Side-chain swaps in a nanobody against a conserved Lentisphaera protein

The binder covered a stretch of β-strands and neighbouring loops on the target, a conserved Lentisphaera protein (possibly a single domain of it). This surface mixed aromatic and aliphatic side chains with charged groups. All structures and outcomes were computed, with each effect taken from a comparison of predicted interfaces, and none was measured.

Target sequence: MNKVSSENITEGIKIIADPVYQPYHSSEKEKRFLFSYEITIVNQSKVGVTLRSRMWKIINSDGEDKIIRGEGVVGEMPFIAPGESYKYTSFSILDTPFGTMEGFYILEREDGDIIQANINRFYLTAPITHK

Starting nanobody: DVQLQASGGGSVQAGGSLRLSCVASQNLSRFFIMGWYRQVPGSQRERVALIQLFRPIYAGSVEGRFTISRDNAKNSIYLQMNNLKPEDSAVYYCRAELEEDYWGQGTQVTVSS

The two are predicted to dock like this:
């Protein structure tokens, strides 16, 4: 279940991010907090786009960040026709029970133009016993 | 730094079987997305089989014929390919993701009719 999803639209490209904590694959003792996140990319423009690359900024509770850059998503560079959407799931590990993710995709329109579609910050939260 | 080494390709007649192996230089338990992709010259690389967390996901064209598995003790993932068809001929690549992408070098599979 998504508790702290995010949404943003850039030049007709909507990005929805839905994170979920994965308790069975996490360990507080080992300071390993696994999160899945489901990304939905909706092409609300009139031109097809191809996802070329991604950038993520991941920040833990101690303010330590890391930057992830890569081609495509999950080994693919999907083409998303006008009115269509593409959905995928990936994972992040934090060494703290709370953090954030934000970033962008680089998309190439069929007409050759390049779009930087921003991904609004979403929160990675592991359940914490009440204090 | 993570290195992936794919092997097990070769030539086989249609209906035959091959088993691909991919050995990682680091402990595979760190990776939550691993899989096999294939590419024919002049075409985009396509997904064949993926383990997402621990759930296998297959392309429709190979479902029921191919089986992906992982063995963390041997730092390996495998692709068992049964009932091979000429259209399965391609260079096969293994991939692992720990936020960043890691690709193996390809191994050629050739299926003759």

Residues were numbered sequentially along each chain, without an antibody scheme. Each step applied one or more swaps to the reference, the best design up to that point, beginning with the starting nanobody.

Step 1. The binder bearing F32D/I33M in CDR1 was predicted to engage the target far less tightly than the reference. F32 had rested against target L34, F91 and I93, and I33 against target S90 and F91. The variant adopted another pose, with D32 salt-bridged to target R54 and touching I68, and M33 against target V74. Aspartate probably suited the original hydrophobic site poorly, although the two swaps were not separated. The reference was retained.

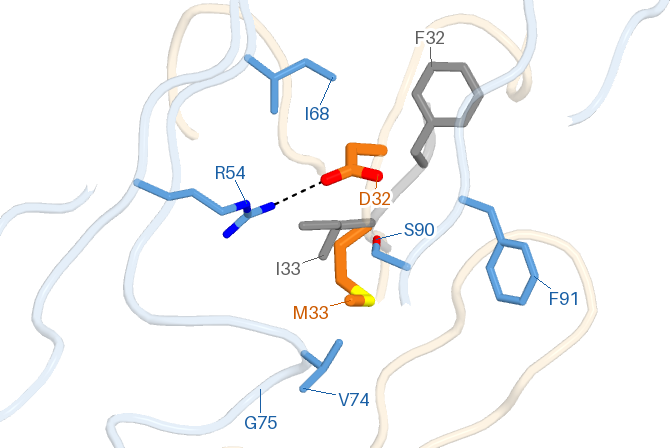
F32D/I33M near target R54, I68, V74, S90 and F91, with the old binder laid onto the new pose, old side chains in gray, new ones in orange and target residues in blue. These views use one predicted model apiece and draw its polar contacts as dashes; some don't hold up in repeat predictions, and the text doesn't count them.

Step 2. The model suggested that E97K in CDR3 left affinity far lower than before. E97 had hydrogen-bonded to target S90, whereas the variant could not be placed reliably on the target. Lysine cannot accept a hydrogen bond as a carboxylate does, and its charge may have been unwelcome near target R54. The swap was dropped.

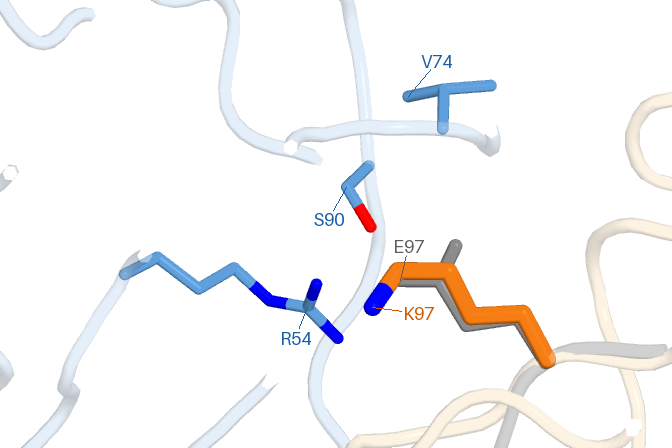
E97K laid onto the earlier design's pose, with target R54, V74 and S90.

Step 3. By the model's reckoning, the F32I/D101P variant, altered in CDR1 and CDR3, was a much weaker binder than the reference. I32 kept target L34 and F91 but lost I93, and P101 gave up the salt bridge from D101 to target R54. Binder Q52 gained a hydrogen bond to the target T89 backbone, but those from E97 to target S90 and from the E99 backbone to target R54 disappeared, suggesting a disturbed CDR3. Neither swap was kept.

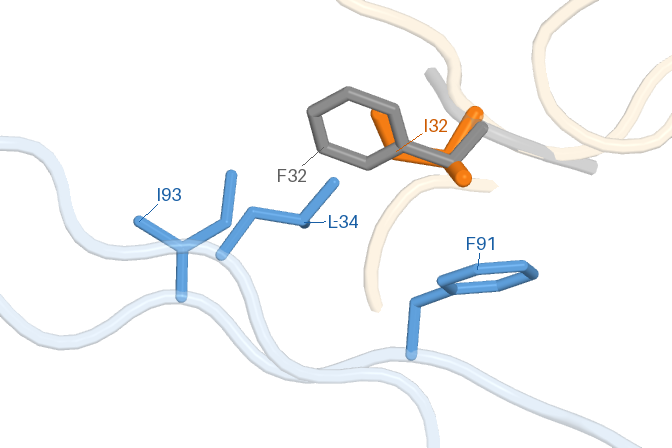
F32I with target L34, F91 and I93.

Step 4. For F54E/P56I in CDR2, the binding outlook was likely positive. F54 had lain against target H25, while E54 only grazed Y24 and H25; position 56 made no lasting contact in either form. Elsewhere, binder L50 met target V74 and Q52 hydrogen-bonded to the target T89 backbone. The gain may have come from a resettled CDR2, but could not be assigned to either swap. This variant became the reference.

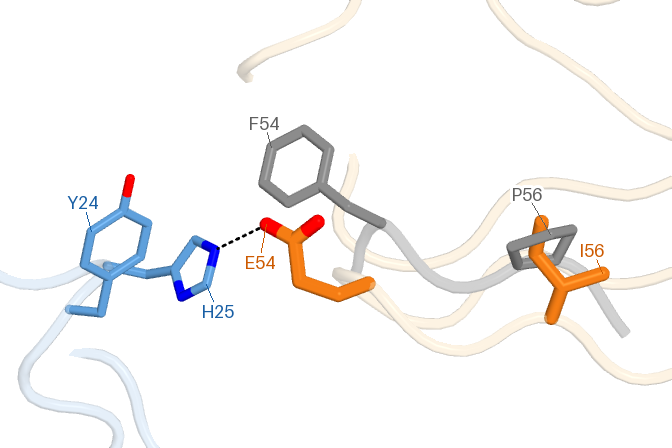
F54E/P56I with target Y24 and H25.

Step 5. The D101K variant, altered in CDR3, was predicted to bind the target far worse. The swap put a positive charge where aspartate had paired with target R54, and no dependable pose emerged. Repulsion between lysine and arginine was a plausible cause. The reference stood.

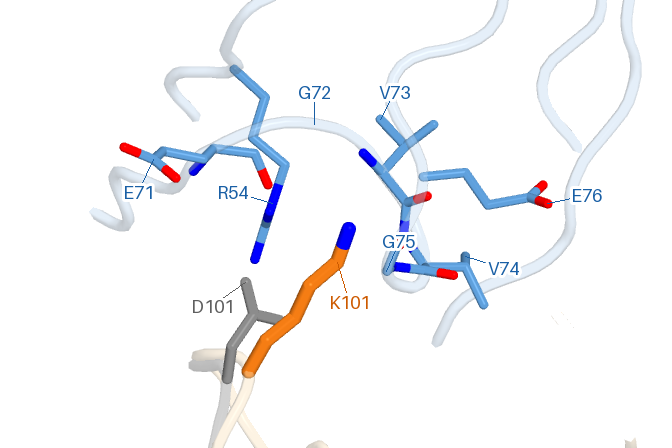
D101K laid onto the earlier design's pose, with target R54 and the segment from E71 to E76.

Step 6. The binder bearing E54V in CDR2 was predicted to engage the target about as tightly as the reference. Glutamate had skimmed target Y24 and H25, and valine skimmed only H25. The similar results for acidic and hydrophobic side chains suggested that this peripheral position contributed little directly. E54 stayed.

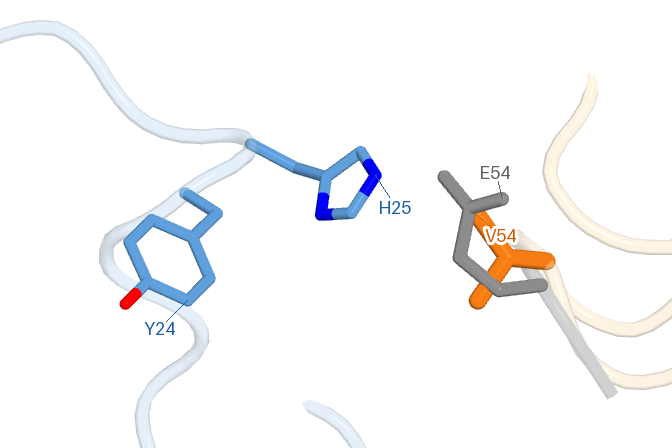
E54V with target Y24 and H25.

Step 7. The model suggested that E100A/D101S in CDR3 lowered affinity sharply. A100 no longer reached target I68, against which E100 had lain, and S101 kept only a faint contact with target R54 in place of the salt bridge. Either loss could have mattered, and the pair was discarded.

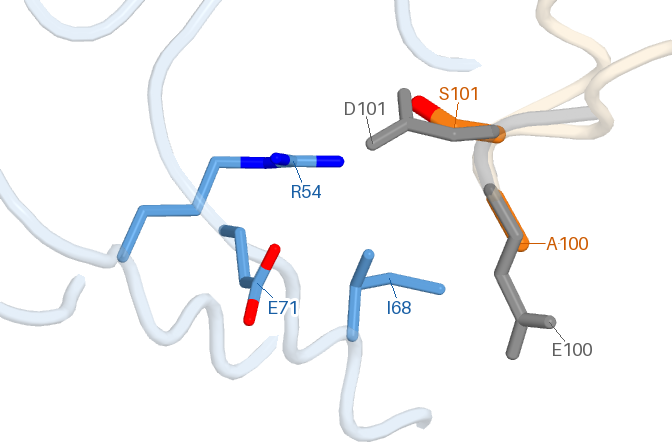
E100A/D101S with target R54, I68 and E71.

Step 8. By the model's reckoning, E54I/D101S, in CDR2 and CDR3, made a far weaker binder than the reference. I54 brushed target H25 much as glutamate had, while S101 lost touch with target R54. Since the similar valine had been neutral at binder position 54, serine was the likelier cause. The reference was unchanged.

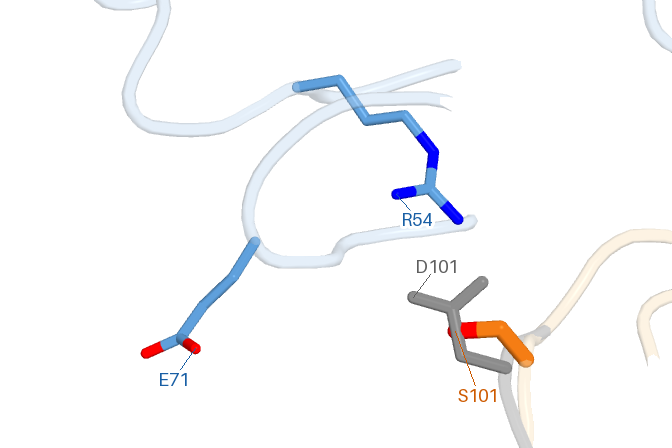
D101S with target R54 and E71.

Step 9. For E100L/D101S in CDR3, the binding outlook was likely negative, by a wide margin. Although hydrophobic, L100 had less contact with target I68 than glutamate had, and S101 did not engage target R54. Binder E99 lost its hydrogen bonds to target R54 and the I93 backbone, and L50 left target V74. Every variant containing S101 had fared badly, though that swap was never tested alone. Neither change was adopted.

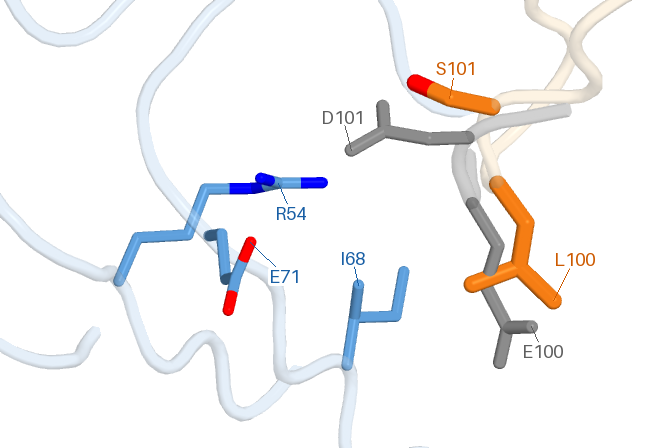
E100L/D101S with target R54, I68 and E71.

Step 10. With L50T/R95D, in CDR2 and CDR3, predicted binding was much worse. L50 had covered target V74, and R95 had lain along V74 and G75; neither shorter, polar replacement held a contact. Binder Y37 moved against target V74, but Q52 lost its bond to the target T89 backbone. This loop of the target appeared to need longer side chains with more nonpolar surface. The reference was retained.

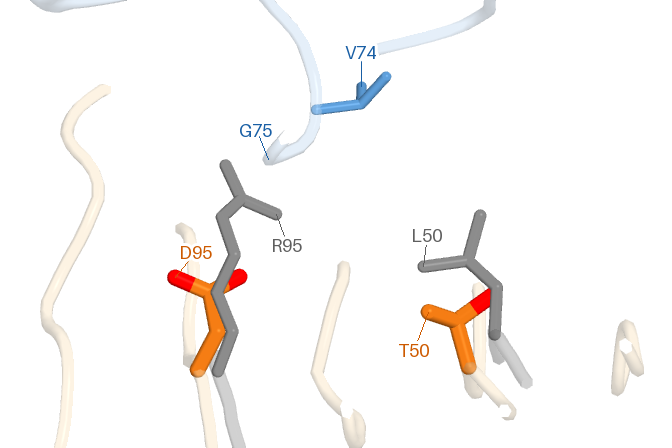
L50T/R95D with target V74 and G75.

Step 11. The binder bearing D101P in CDR3 was predicted to engage the target far less tightly than the reference. The salt bridge to target R54 dwindled to a marginal contact. Binder E99 also lost its hydrogen bonds to target R54 and the I93 backbone, and E100 left target I68. Proline restricts the backbone and probably distorted the loop, which could also account for step 3. The swap was dropped.

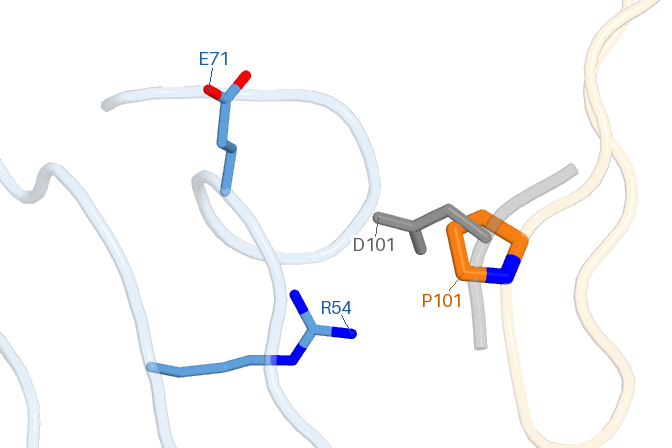
D101P with target R54 and E71.

Step 12. The model suggested that I57N/D101G, in CDR2 and CDR3, left affinity higher than before. Position 57 had no persistent target contact before or after, G101 only grazed target R54, and binder I33 gained contact with target V74. The D101 salt bridge was therefore dispensable in this combination, and the contacts did not readily explain the gain. Glycine may have allowed a loop shape that serine, proline and lysine did not, or N57 may have helped indirectly. Both swaps entered the reference.

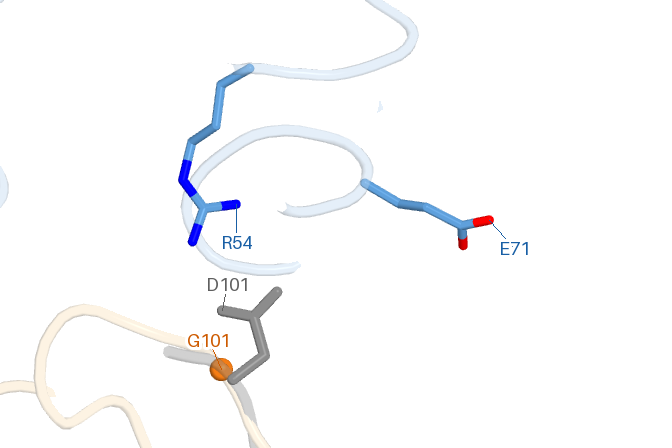
D101G with target R54 and E71.

Step 13. By the model's reckoning, F32E/E100W, in CDR1 and CDR3, gave a much weaker binder than the reference. E32 kept the contacts of phenylalanine with target L34 and F91 and added a salt bridge to the target's R32, while W100 took over the contact with target I68. However, binder I33, L50 and R95 all withdrew from target V74, which may have outweighed the new charge pair. The variant was set aside.

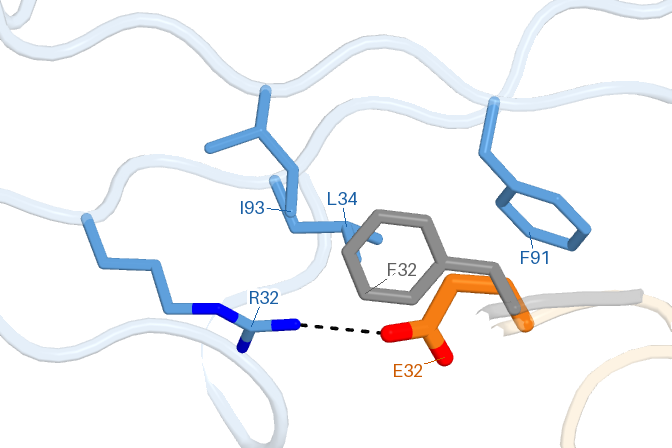
F32E with target R32, L34, F91 and I93.

Step 14. For I33V in CDR1, the binding outlook was likely neutral. Isoleucine had touched target V74, S90 and F91, whereas the shorter valine reached only F91. Binder L50 also left target V74, but E54 gained a hydrogen bond to target H25, perhaps offsetting these losses. I33 stayed.

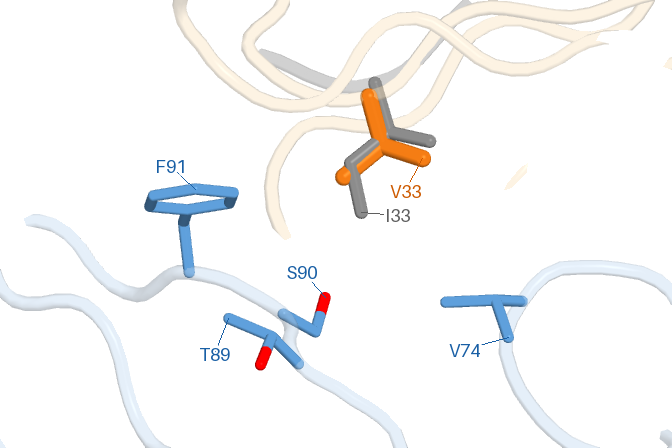
I33V with target V74, T89, S90 and F91.

Step 15. The F32Y/R95G variant, altered in CDR1 and CDR3, was predicted to bind far worse. Y32 met target L34 and F91 as phenylalanine had. G95 removed a positive charge from beside target R54, and binder E97 formed a salt bridge with that arginine. However, the R95 contacts with target V74 and G75 vanished, as did that of L50 with V74. As in step 10, uncovering this loop was a likely cause, though not an isolated one. The reference stood.

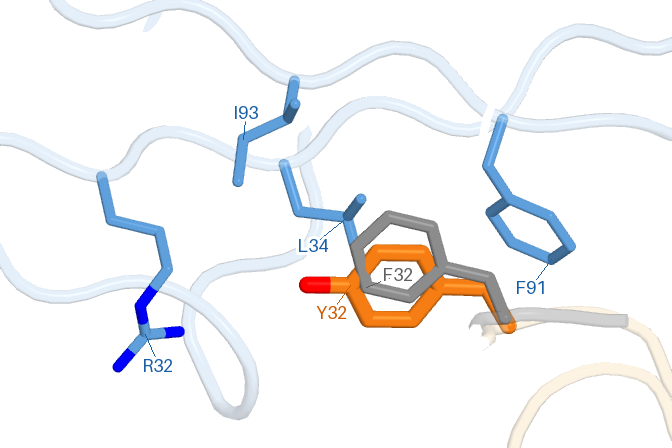
F32Y with target R32, L34, F91 and I93.

Step 16. The binder bearing L53E/R95K, in CDR2 and CDR3, was predicted to engage the target far less tightly than the reference. L53 had nestled among target H25, L34 and F91, and R95 had covered target V74 and G75; the variant's placement was too uncertain to assign contacts. A carboxylate in the largely nonpolar site of L53 was plausibly costly, but lysine may also have substituted poorly for arginine. Both swaps were discarded.

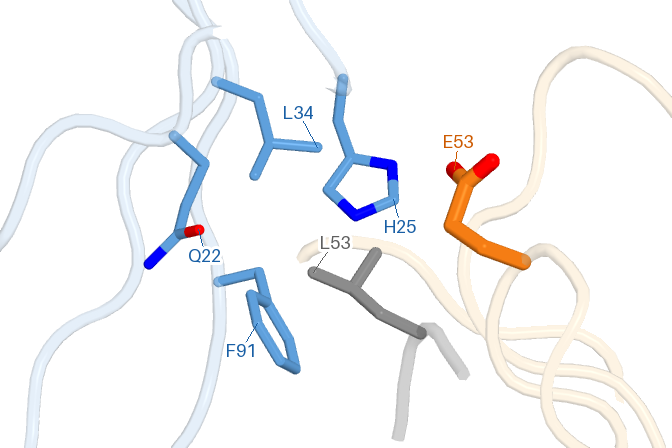
L53E laid onto the earlier design's pose, with target Q22, H25, L34 and F91.

Step 17. The model suggested that F32A in CDR1 raised affinity. Alanine kept the contact with target F91 and gave up L34. Binder L98 now lay against target F91 and I93, and E99 reached target I58, so removing the ring probably let CDR3 settle closer. The earlier replacements at binder position 32 had all been larger than alanine and paired with other swaps. This variant became the reference.

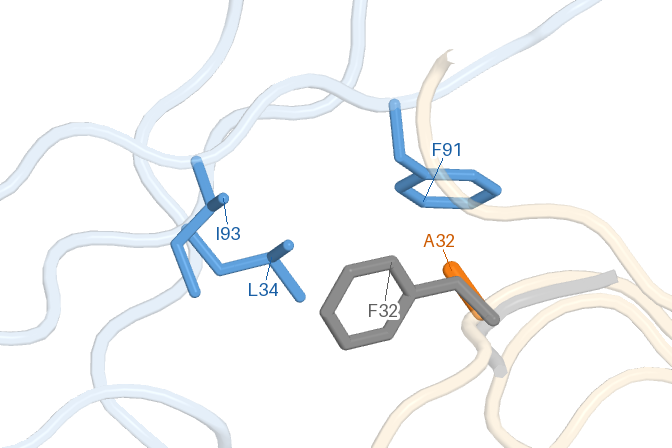
F32A with target L34, F91 and I93.

Step 18. By the model's reckoning, E54Y/L98V, in CDR2 and CDR3, made a weaker binder than the reference. Y54 lay against target H25 as glutamate had. V98 kept target I93 but no longer reached F91, and binder E99 lost target I58. This partial reversal of the preceding gains pointed to the shorter valine, although it was not tested alone. Neither swap was kept.

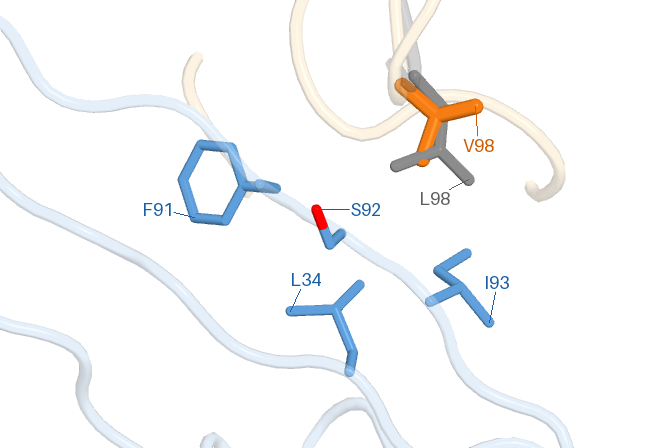
L98V with target L34, F91, S92 and I93.

The best design was that of step 17, carrying F32A/F54E/P56I/I57N/D101G. It had a confidently modelled interface and was predicted to bind far better than the starting nanobody.

Final nanobody: DVQLQASGGGSVQAGGSLRLSCVASQNLSRFAIMGWYRQVPGSQRERVALIQLERINYAGSVEGRFTISRDNAKNSIYLQMNNLKPEDSAVYYCRAELEEGYWGQGTQVTVSS

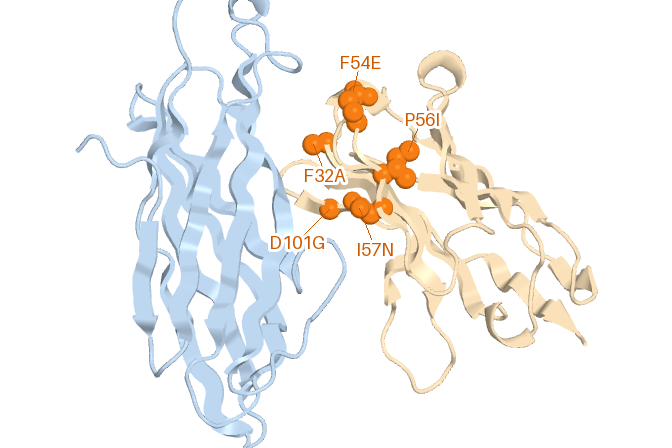
The whole final complex, with the target in pale blue, the binder in pale orange and the side chains that differ from the start as orange spheres.

Overall, the predictions favored aliphatic cover around target F91, supplied by binder I33, L53 and L98, with a small residue at binder position 32 apparently leaving room for CDR3. They also favored keeping target V74 and G75 covered, through the long side chains of binder L50 and R95 together with framework Y37 and W103. The polar contacts retained were from binder E97 to target S90, Q52 to the target T89 backbone, R47 to target E76, and E99 to target R54, K66 and the I93 backbone. Of these binder positions, only 97 was varied. Binder position 54 tolerated glutamate or valine, and position 101 accepted aspartate or, alongside N57, glycine.

The predictions disfavored lysine at binder positions 97 and 101 and proline at 101. With less certainty, because the swaps came in pairs, they also disfavored serine at 101, acidic residues at 32 and 53, and shorter side chains at 50, 95 and 98. New salt bridges did not rescue variants that had lost nonpolar contact around target F91 or V74.